A binder for this site on the probable transcription termination protein NusA, from an Altiarchaeales archaeon, faces a mixed surface. Nonpolar side chains lie among acidic and other polar groups, largely on helices. Covering the former releases water favorably, whereas covering the latter carries a cost unless their hydrogen bonds are replaced.

Target sequence: MSRIKISADDLQLIKLFEKTTGARVKDCVHGEGAIGFIVAEGDMGLAIGKNGSKIKKVKDAMKSNIIVVEYSDNESNFLKNIFHPVPVKKLDLTMQDGKKSAKIQVAKKDRGKAIGEGGVKIKMARIIAERHHNIAEIILQTV

Starting binder, a 113-residue nanobody: DVQLQASGGGSVQAGGSLRLSCVASQNISRFPFVGWYRQVPGSQRERVALIFRELAMYAGSVEGRFTISRDNAKNSIYLQMNNLKPEDSAVYYCRATRNTEYWGQGTQVTVSS

The predicted pose of the binder on its target:
């Protein structure tokens, strides 16, 4: 697994996030319309805080939409974590032309939440999945 | 490609003030990160102040004394330096980052006792 490289600028955002929440942060990713923070396994509760109090402070400080993802060494669990709290009904990982592809099935009622307003969630999901597990493609389907 | 032109350095007595300016050749609103760094010969450049969008962050050694700002209409980044100390003497570099980092040419600040 290649080591993730984090810019000096993003390290400052990580430090602010960690100081605000107490959660250990593994990565900071910039997407269209949101900043993604990958927190260490087990630290999701710290990152969100009681009634969302900690994540609200981060959003206010950064004047940005924040997406928090719990890290996992397991590709399938990590993909499910990206879409949390939307339940993933089925997940298939395949190799196509030397590239990993993830097919993710959610309930029809959850499609909008999985995509996010303006596609923010699905766009972030694609960046994070490629960066951490070399997943080149995410195909979202409904059941 | 973007060019950054730093200015405003000079010599000042301890306790004095200086205002550094950095003018960009392109609209600086395109850069999520803008900032000021400084370097003393023989040392690495150290971050002095950084703006991410509207959030200003400072090195502990300058917090309360320095203020970073940006003026998108003038394509400019500023560093107001108050209560200057001899240890603030350095070459100050402005920086803007989006996908690639861009640096100004530097401006010398010298603070005498």
């Amino acid at each position: 697994m290649s080591r993730i490289k984090i810019s000096a600028d993003d390290l400052q955002l990580i430090k602010l996030f960690e100081k605000t929440t107490g959660a250990r942060v593994k990565d900071c990713v910039h997407g269209e319309g949101a900043i993604g923070f990958i927190v260490a396994e087990g630290d999701m509760g710290l990152a969100i805080g009681k009634n969302g109090s900690k994540i609200k402070k981060v959003k206010d400080a950064m004047k940005s939409n924040i997406i928090v993802v719990e890290y996992s060494d397991n590709e399938s669990n990590f993909l499910k974590n990206i879409f949390h709290p939307v339940p993933v009904k089925k997940l298939d990982l395949t190799m196509q032309d030397g590239k990993k592809s993830a097919k993710i099935q959610v309930a029809k009622k959850d499609r909008g939440k999985a995509i996010g307003e303006g596609g923010v969630k699905i766009k972030m999901a694609r960046i994070i999945a490629e960066r951490h597990h070399n997943i080149a493609e995410i195909i979202l389907q409904t059941v | 490609d973007v060019q950054l032109q730093a200015s405003g350095g000079g010599s000042v007595q301890a306790g004095g003030s200086l205002r550094l300016s950095c003018v960009a050749s392109q609209n600086i609103s395109r850069f999520p990160f803008v900032g000021w760094y400084r370097q003393v010969p023989g040392s690495q450049r150290e971050r002095v102040a950084l703006i991410f969008r509207e959030l200003a962050m400072y090195a502990g050694s300058v917090e309360g004394r320095f203020t970073i700002s940006r003026d998108n209409a003038k394509n400019s980044i500023y560093l107001q330096m108050n209560n200057l100390k001899p240890e603030d003497s350095a070459v100050y570099y402005c920086r803007a980052t989006r996908n690639t980092e861009y640096w100004g040419q530097g401006t010398q600040v010298t603070v005498s006792s």

All structures and binding changes here are computed, with none measured in the laboratory. Numbering is sequential along each chain and follows no antibody scheme. Each design is made from, and compared with, the best so far, called the reference.

In the starting model, binder residues F33 in CDR1 and L50, F52, L55 and M57 in CDR2 lie against the target. Binder R53 and framework R47 hydrogen-bond to target S64 and Q12 respectively, while R95 and T97 in CDR3 engage target D9.

## Design 1: F33H, F52L, R53S

Together, F33H, F52L and R53S make the nanobody a far looser predicted binder than the reference. Both original phenylalanines touch target L13 and H30, and F52 also reaches target I35. The variant cannot be placed reliably, so its contacts are unknown. Reduced nonpolar coverage is a plausible cause, but shortening R53 may also cost the bond to target S64.

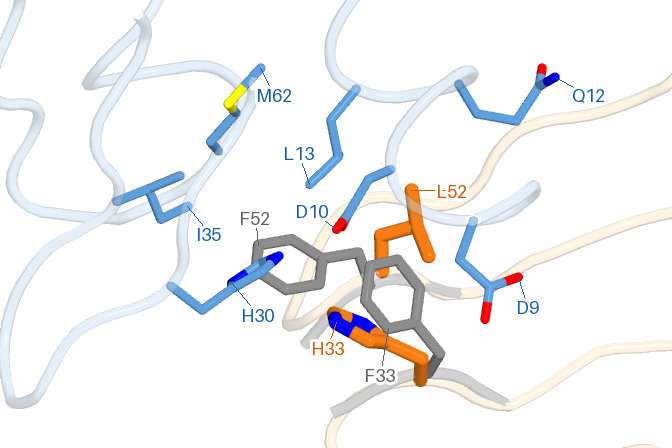
F52L and F33H laid onto the reference pose, with old side chains gray, new ones orange, and target residues including L13, H30 and I35 blue. Each close-up shows one of several predicted models, with close polar atoms joined by dashes; the text goes by what most predictions agree on, which may be fewer bonds.

## Design 2: F52Y

In terms of predicted binding, F52Y makes the nanobody far inferior to the reference. Phenylalanine rests against target L13, H30 and I35, whereas tyrosine yields no dependable complex. The only addition is a hydroxyl at the ring's tip, which may be crowded or buried without a partner.

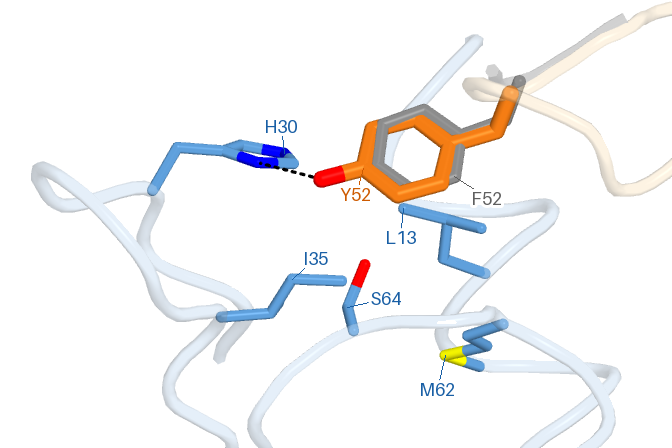
F52Y beside target L13, H30, I35, M62 and S64.

## Design 3: F33L, F52Q, L55G

Swapped into the reference, F33L, F52Q and L55G severely impair modelled binding. They remove both rings lying on target L13 and H30, along with the side chain covering target L16. No credible binding mode remains. Lost hydrophobic contact probably contributes, although the individual effects cannot be separated.

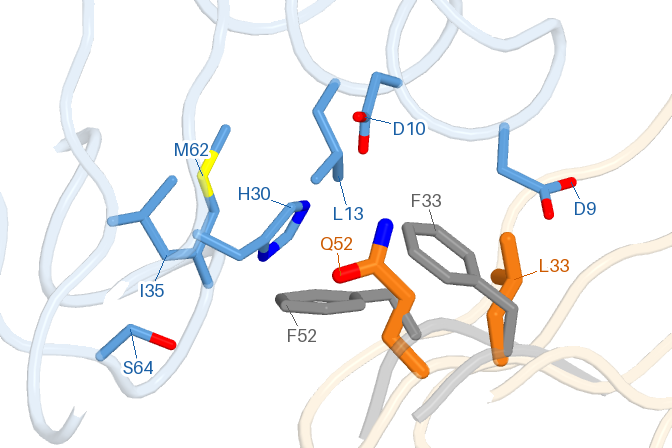
F52Q and F33L superimposed on the reference pose, near target D9, L13, H30 and I35.

## Design 4: L50V, L55F, R95Q

Incorporating L50V, L55F and R95Q is expected to reduce affinity greatly. With the variant's placement uncertain, only the old contacts offer clues. Valine may fall short of target D9 and Q12, phenylalanine may crowd target L16, and neutral glutamine cannot reproduce the salt bridge from binder R95 to target D9.

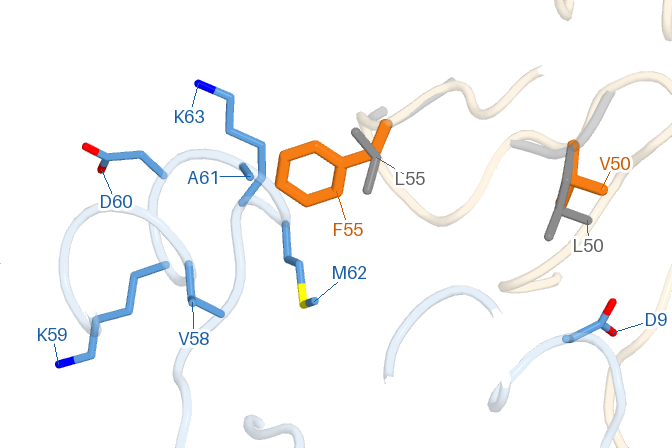
L55F and L50V laid onto the reference pose, with target D9 and V58 through K63.

## Design 5: L50D, R53S, T97V

For the binder carrying L50D, R53S and T97V, computed association is strongly disfavored relative to the reference. No trustworthy complex emerges. In the old arrangement, target D9 would acquire a like-charged neighbor at binder position 50 and lose its hydrogen bond from T97. Either could hurt, as could the shorter reach of binder S53 toward target S64.

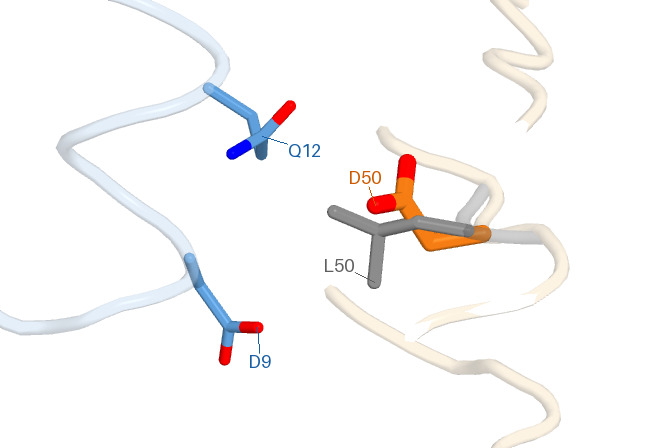
L50D overlaid on the reference pose beside target D9 and Q12.

## Design 6: F33L

Put simply, F33L is predicted to make this binder stick far less tightly than the reference. The original ring spans target D9, L13 and H30, while the leucine variant finds no convincing fit. Hydrophobicity alone thus appears insufficient here, and the breadth of a flat ring may matter.

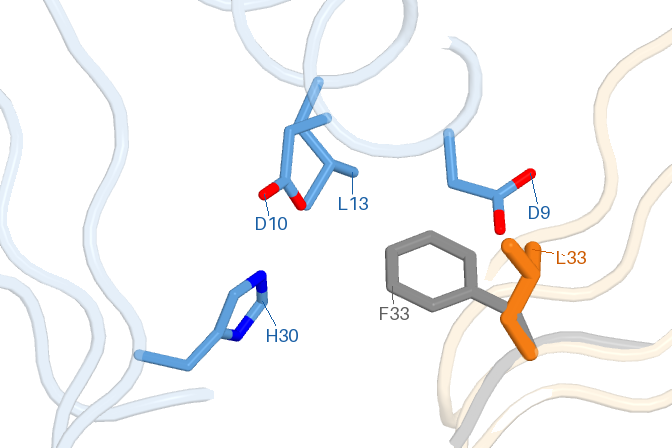
F33L set onto the reference pose among target D9, D10, L13 and H30.

## Design 7: F52W

F52W leaves predicted binding neither appreciably tighter nor looser than that of the reference. Tryptophan retains the contacts with target L13, H30 and I35 and extends to M62 and S64, while binder E54 gains a salt bridge to target K63. The site seems to accommodate a larger ring system, but the added contacts bring no clear benefit. The starting design remains the reference.

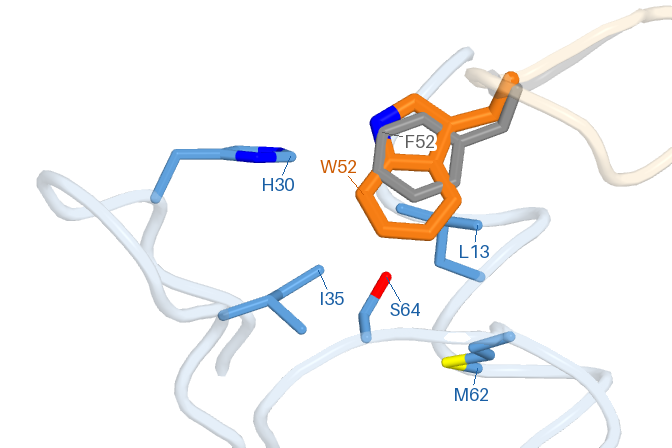
F52W with target L13, H30, I35, M62 and S64.

## Design 8: L50G

In terms of modelled binding, L50G makes the nanobody greatly inferior to the reference. Leucine lies against target D9 and Q12, a reminder that polar residues also offer surface for packing. The glycine variant has no reliable placement, perhaps because it leaves a gap or loosens the binder's backbone.

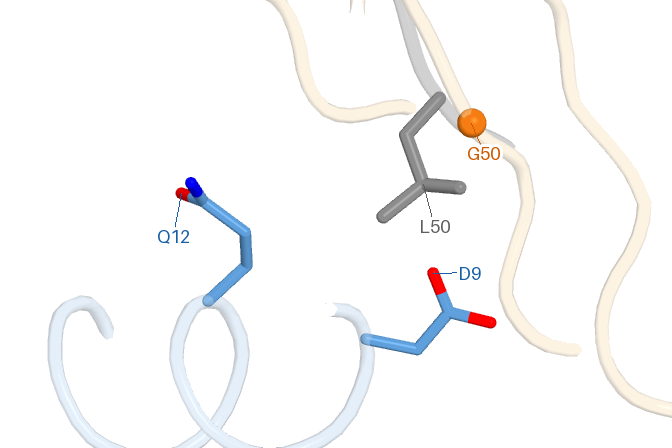
L50G next to target D9 and Q12.

## Design 9: T97N

Swapped into the reference, T97N boosts predicted binding. Threonine and asparagine both hydrogen-bond to target D9, so the contacts alone do not explain the gain. The amide may meet the carboxylate at a better distance or angle. This design becomes the reference.

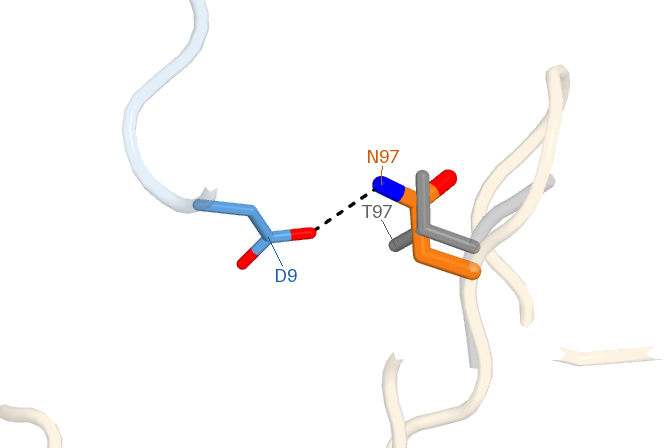
T97N beside target D9.

## Design 10: R53K

Incorporating R53K is expected to raise affinity above that of the new reference. Lysine keeps the positive charge and the hydrogen bond to target S64, and adds a bond to the backbone of target K63. Its compact ammonium group may suit this loop better than arginine's broad guanidinium. Binder M57 also regains contact with target L13. R53K is carried forward with T97N.

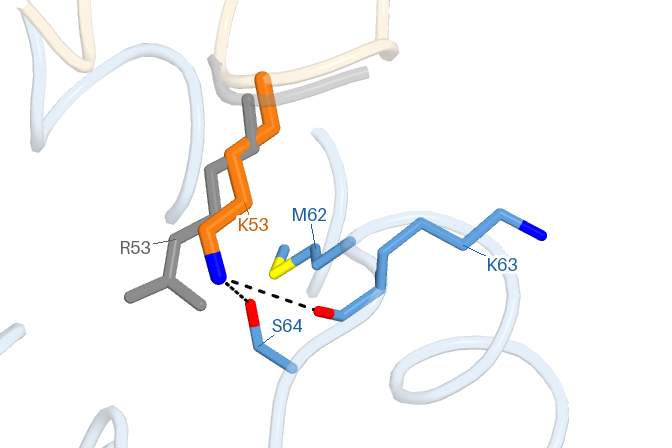
R53K alongside target M62, K63 and S64.

## Design 11: P32W, F33Y, M57F

For the binder carrying P32W, F33Y and M57F, computed association is favored over the reference. W32 reaches target H30, where proline makes no consistent contact. Y33 preserves the ring contacts with target D9, L13 and H30 and adds hydrogen bonds to D10 and H30. F57 takes over methionine's place against target Q12 and L13.

Elsewhere, binder Y37 gains a hydrogen bond to target D9, and binder L55 meets target M62. Broader packing and a satisfied hydroxyl may both help, but no single substitution can be credited. All three enter the reference.

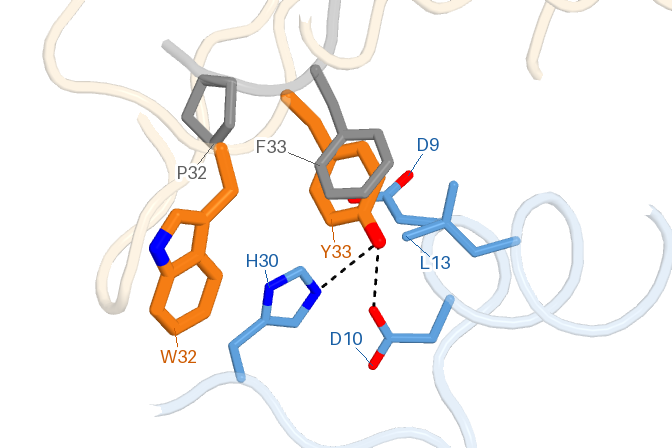
F33Y and P32W with target D9, D10, L13 and H30.

## Design 12: F57N

Put simply, F57N makes the modelled binder hold the target far less tightly than the reference does. The ring covers target Q12 and L13, and with asparagine the complex becomes uncertain. A short polar amide probably cannot supply the nonpolar surface that methionine and phenylalanine both offer.

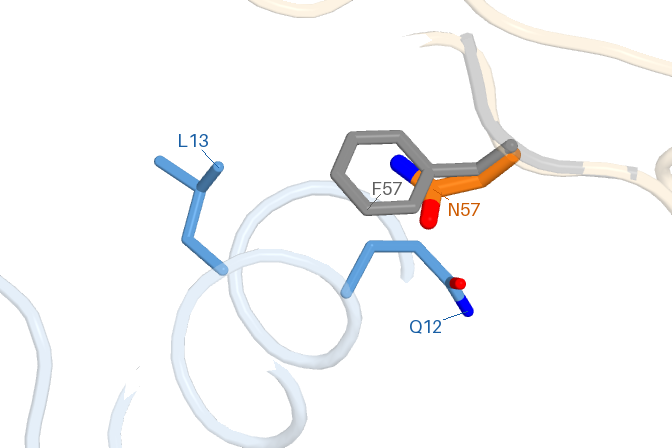
F57N laid onto the reference pose beside target Q12 and L13.

## Design 13: Y33N

Y33N is predicted to make the nanobody a much looser binder than the reference. Tyrosine combines packing against target D9, L13 and H30 with hydrogen bonds to D10 and H30. Asparagine gives no dependable arrangement. Although it can form hydrogen bonds, it presumably lacks the necessary reach and surface.

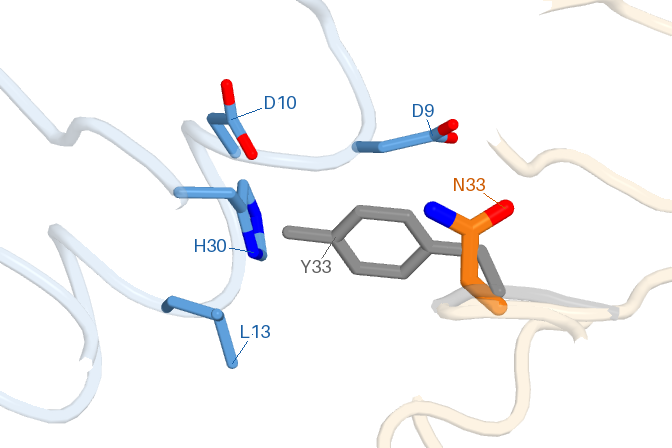
Y33N superimposed on the reference pose, with target D9, D10, L13 and H30.

## Design 14: V34L

In terms of computed binding, V34L makes the nanobody superior to the reference. Neither side chain consistently touches the target. Binder Y37 even loses its hydrogen bond to target D9, and binder E54 its contact with target K63, so the contacts do not account for the gain. Leucine may alter internal packing and thereby the seating of CDR1. V34L is retained.

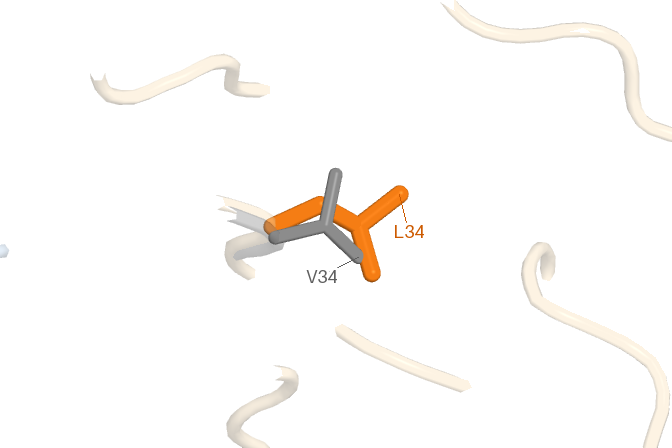
V34L in the binder, with no target residue near enough to be drawn.

## Design 15: L50R, L55K, F57L

Swapped into the reference, L50R, L55K and F57L sharply impair predicted binding. The variant cannot be positioned with confidence. Lysine brings charge to where L55 covers target L16, A61 and M62, and leucine offers less surface than F57 to target Q12 and L13. Arginine could in principle pair with target D9, but may be too bulky for the space L50 occupies. Any of these could contribute.

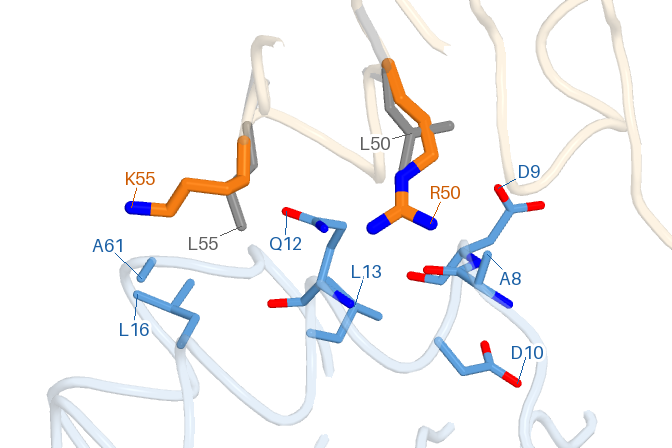
L55K and L50R overlaid on the reference pose, near target D9, Q12, L16 and A61.

## Design 16: Y33D, K53Q, F57W

Incorporating Y33D, K53Q and F57W is expected to lower affinity far below that of the reference. No reliable complex is obtained. Aspartate removes the ring and would put negative charge near target D9 and D10. Glutamine may also weaken the bonds to target K63 and S64, and tryptophan may crowd target Q12 and L13. None is retained.

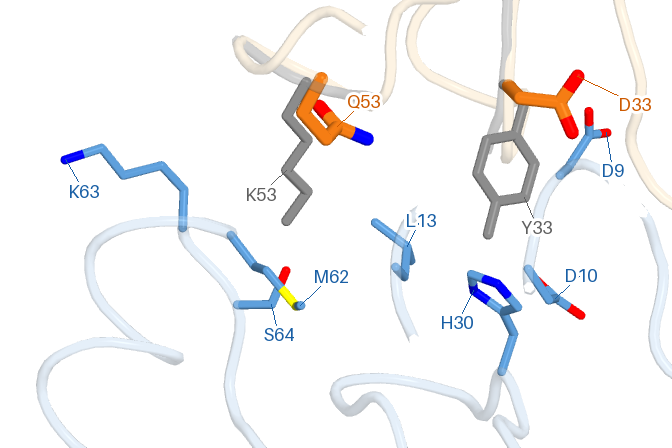
Y33D and K53Q laid onto the reference pose, with target D9, D10, H30, K63 and S64.

## What the site asks of a binder

The best design carries P32W, F33Y, V34L, R53K, M57F and T97N. Its interface is modelled with confidence, and its predicted binding is far better than that of the starting nanobody.

Final sequence: DVQLQASGGGSVQAGGSLRLSCVASQNISRFWYLGWYRQVPGSQRERVALIFKELAFYAGSVEGRFTISRDNAKNSIYLQMNNLKPEDSAVYYCRANRNTEYWGQGTQVTVSS

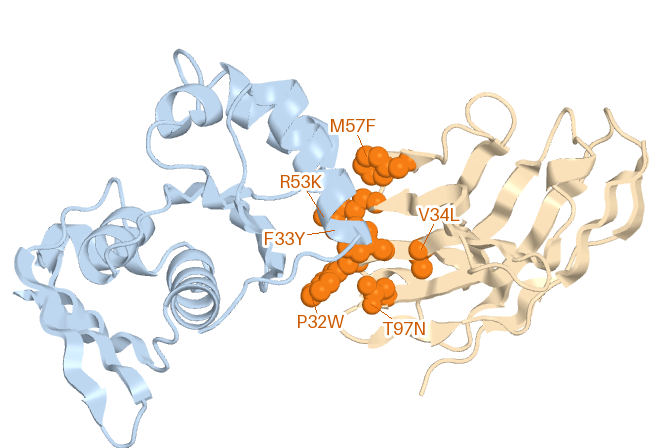
The whole final complex, with the target pale blue, the binder pale orange, and side chains that differ from the start as orange spheres.

The predictions favor aromatic coverage of target L13 and H30. Binder position 33 suits phenylalanine or tyrosine, the latter also bonding to target D10 and H30, while position 52 accepts phenylalanine or tryptophan. Around them, binder W32, L50, L55 and F57 extend the packing, although W32, Y33 and F57 show a gain only as a group. Leucine at binder position 34 appears to help indirectly.

The favored polar contacts gather at two places. Target D9 receives salt bridges from binder R47 and R95 and a hydrogen bond from position 97, where asparagine is preferred to threonine. The target loop at K63 and S64 is better served by lysine than by arginine at binder position 53.

The predictions disfavor leucine or asparagine at binder position 33, glycine at 50, tyrosine at 52 and asparagine at 57. Charges at 33, 50 and 55 also look risky, though they appear only alongside other substitutions. Overall, the models favor keeping the nonpolar surface well covered and adding polar groups only where the target offers a partner.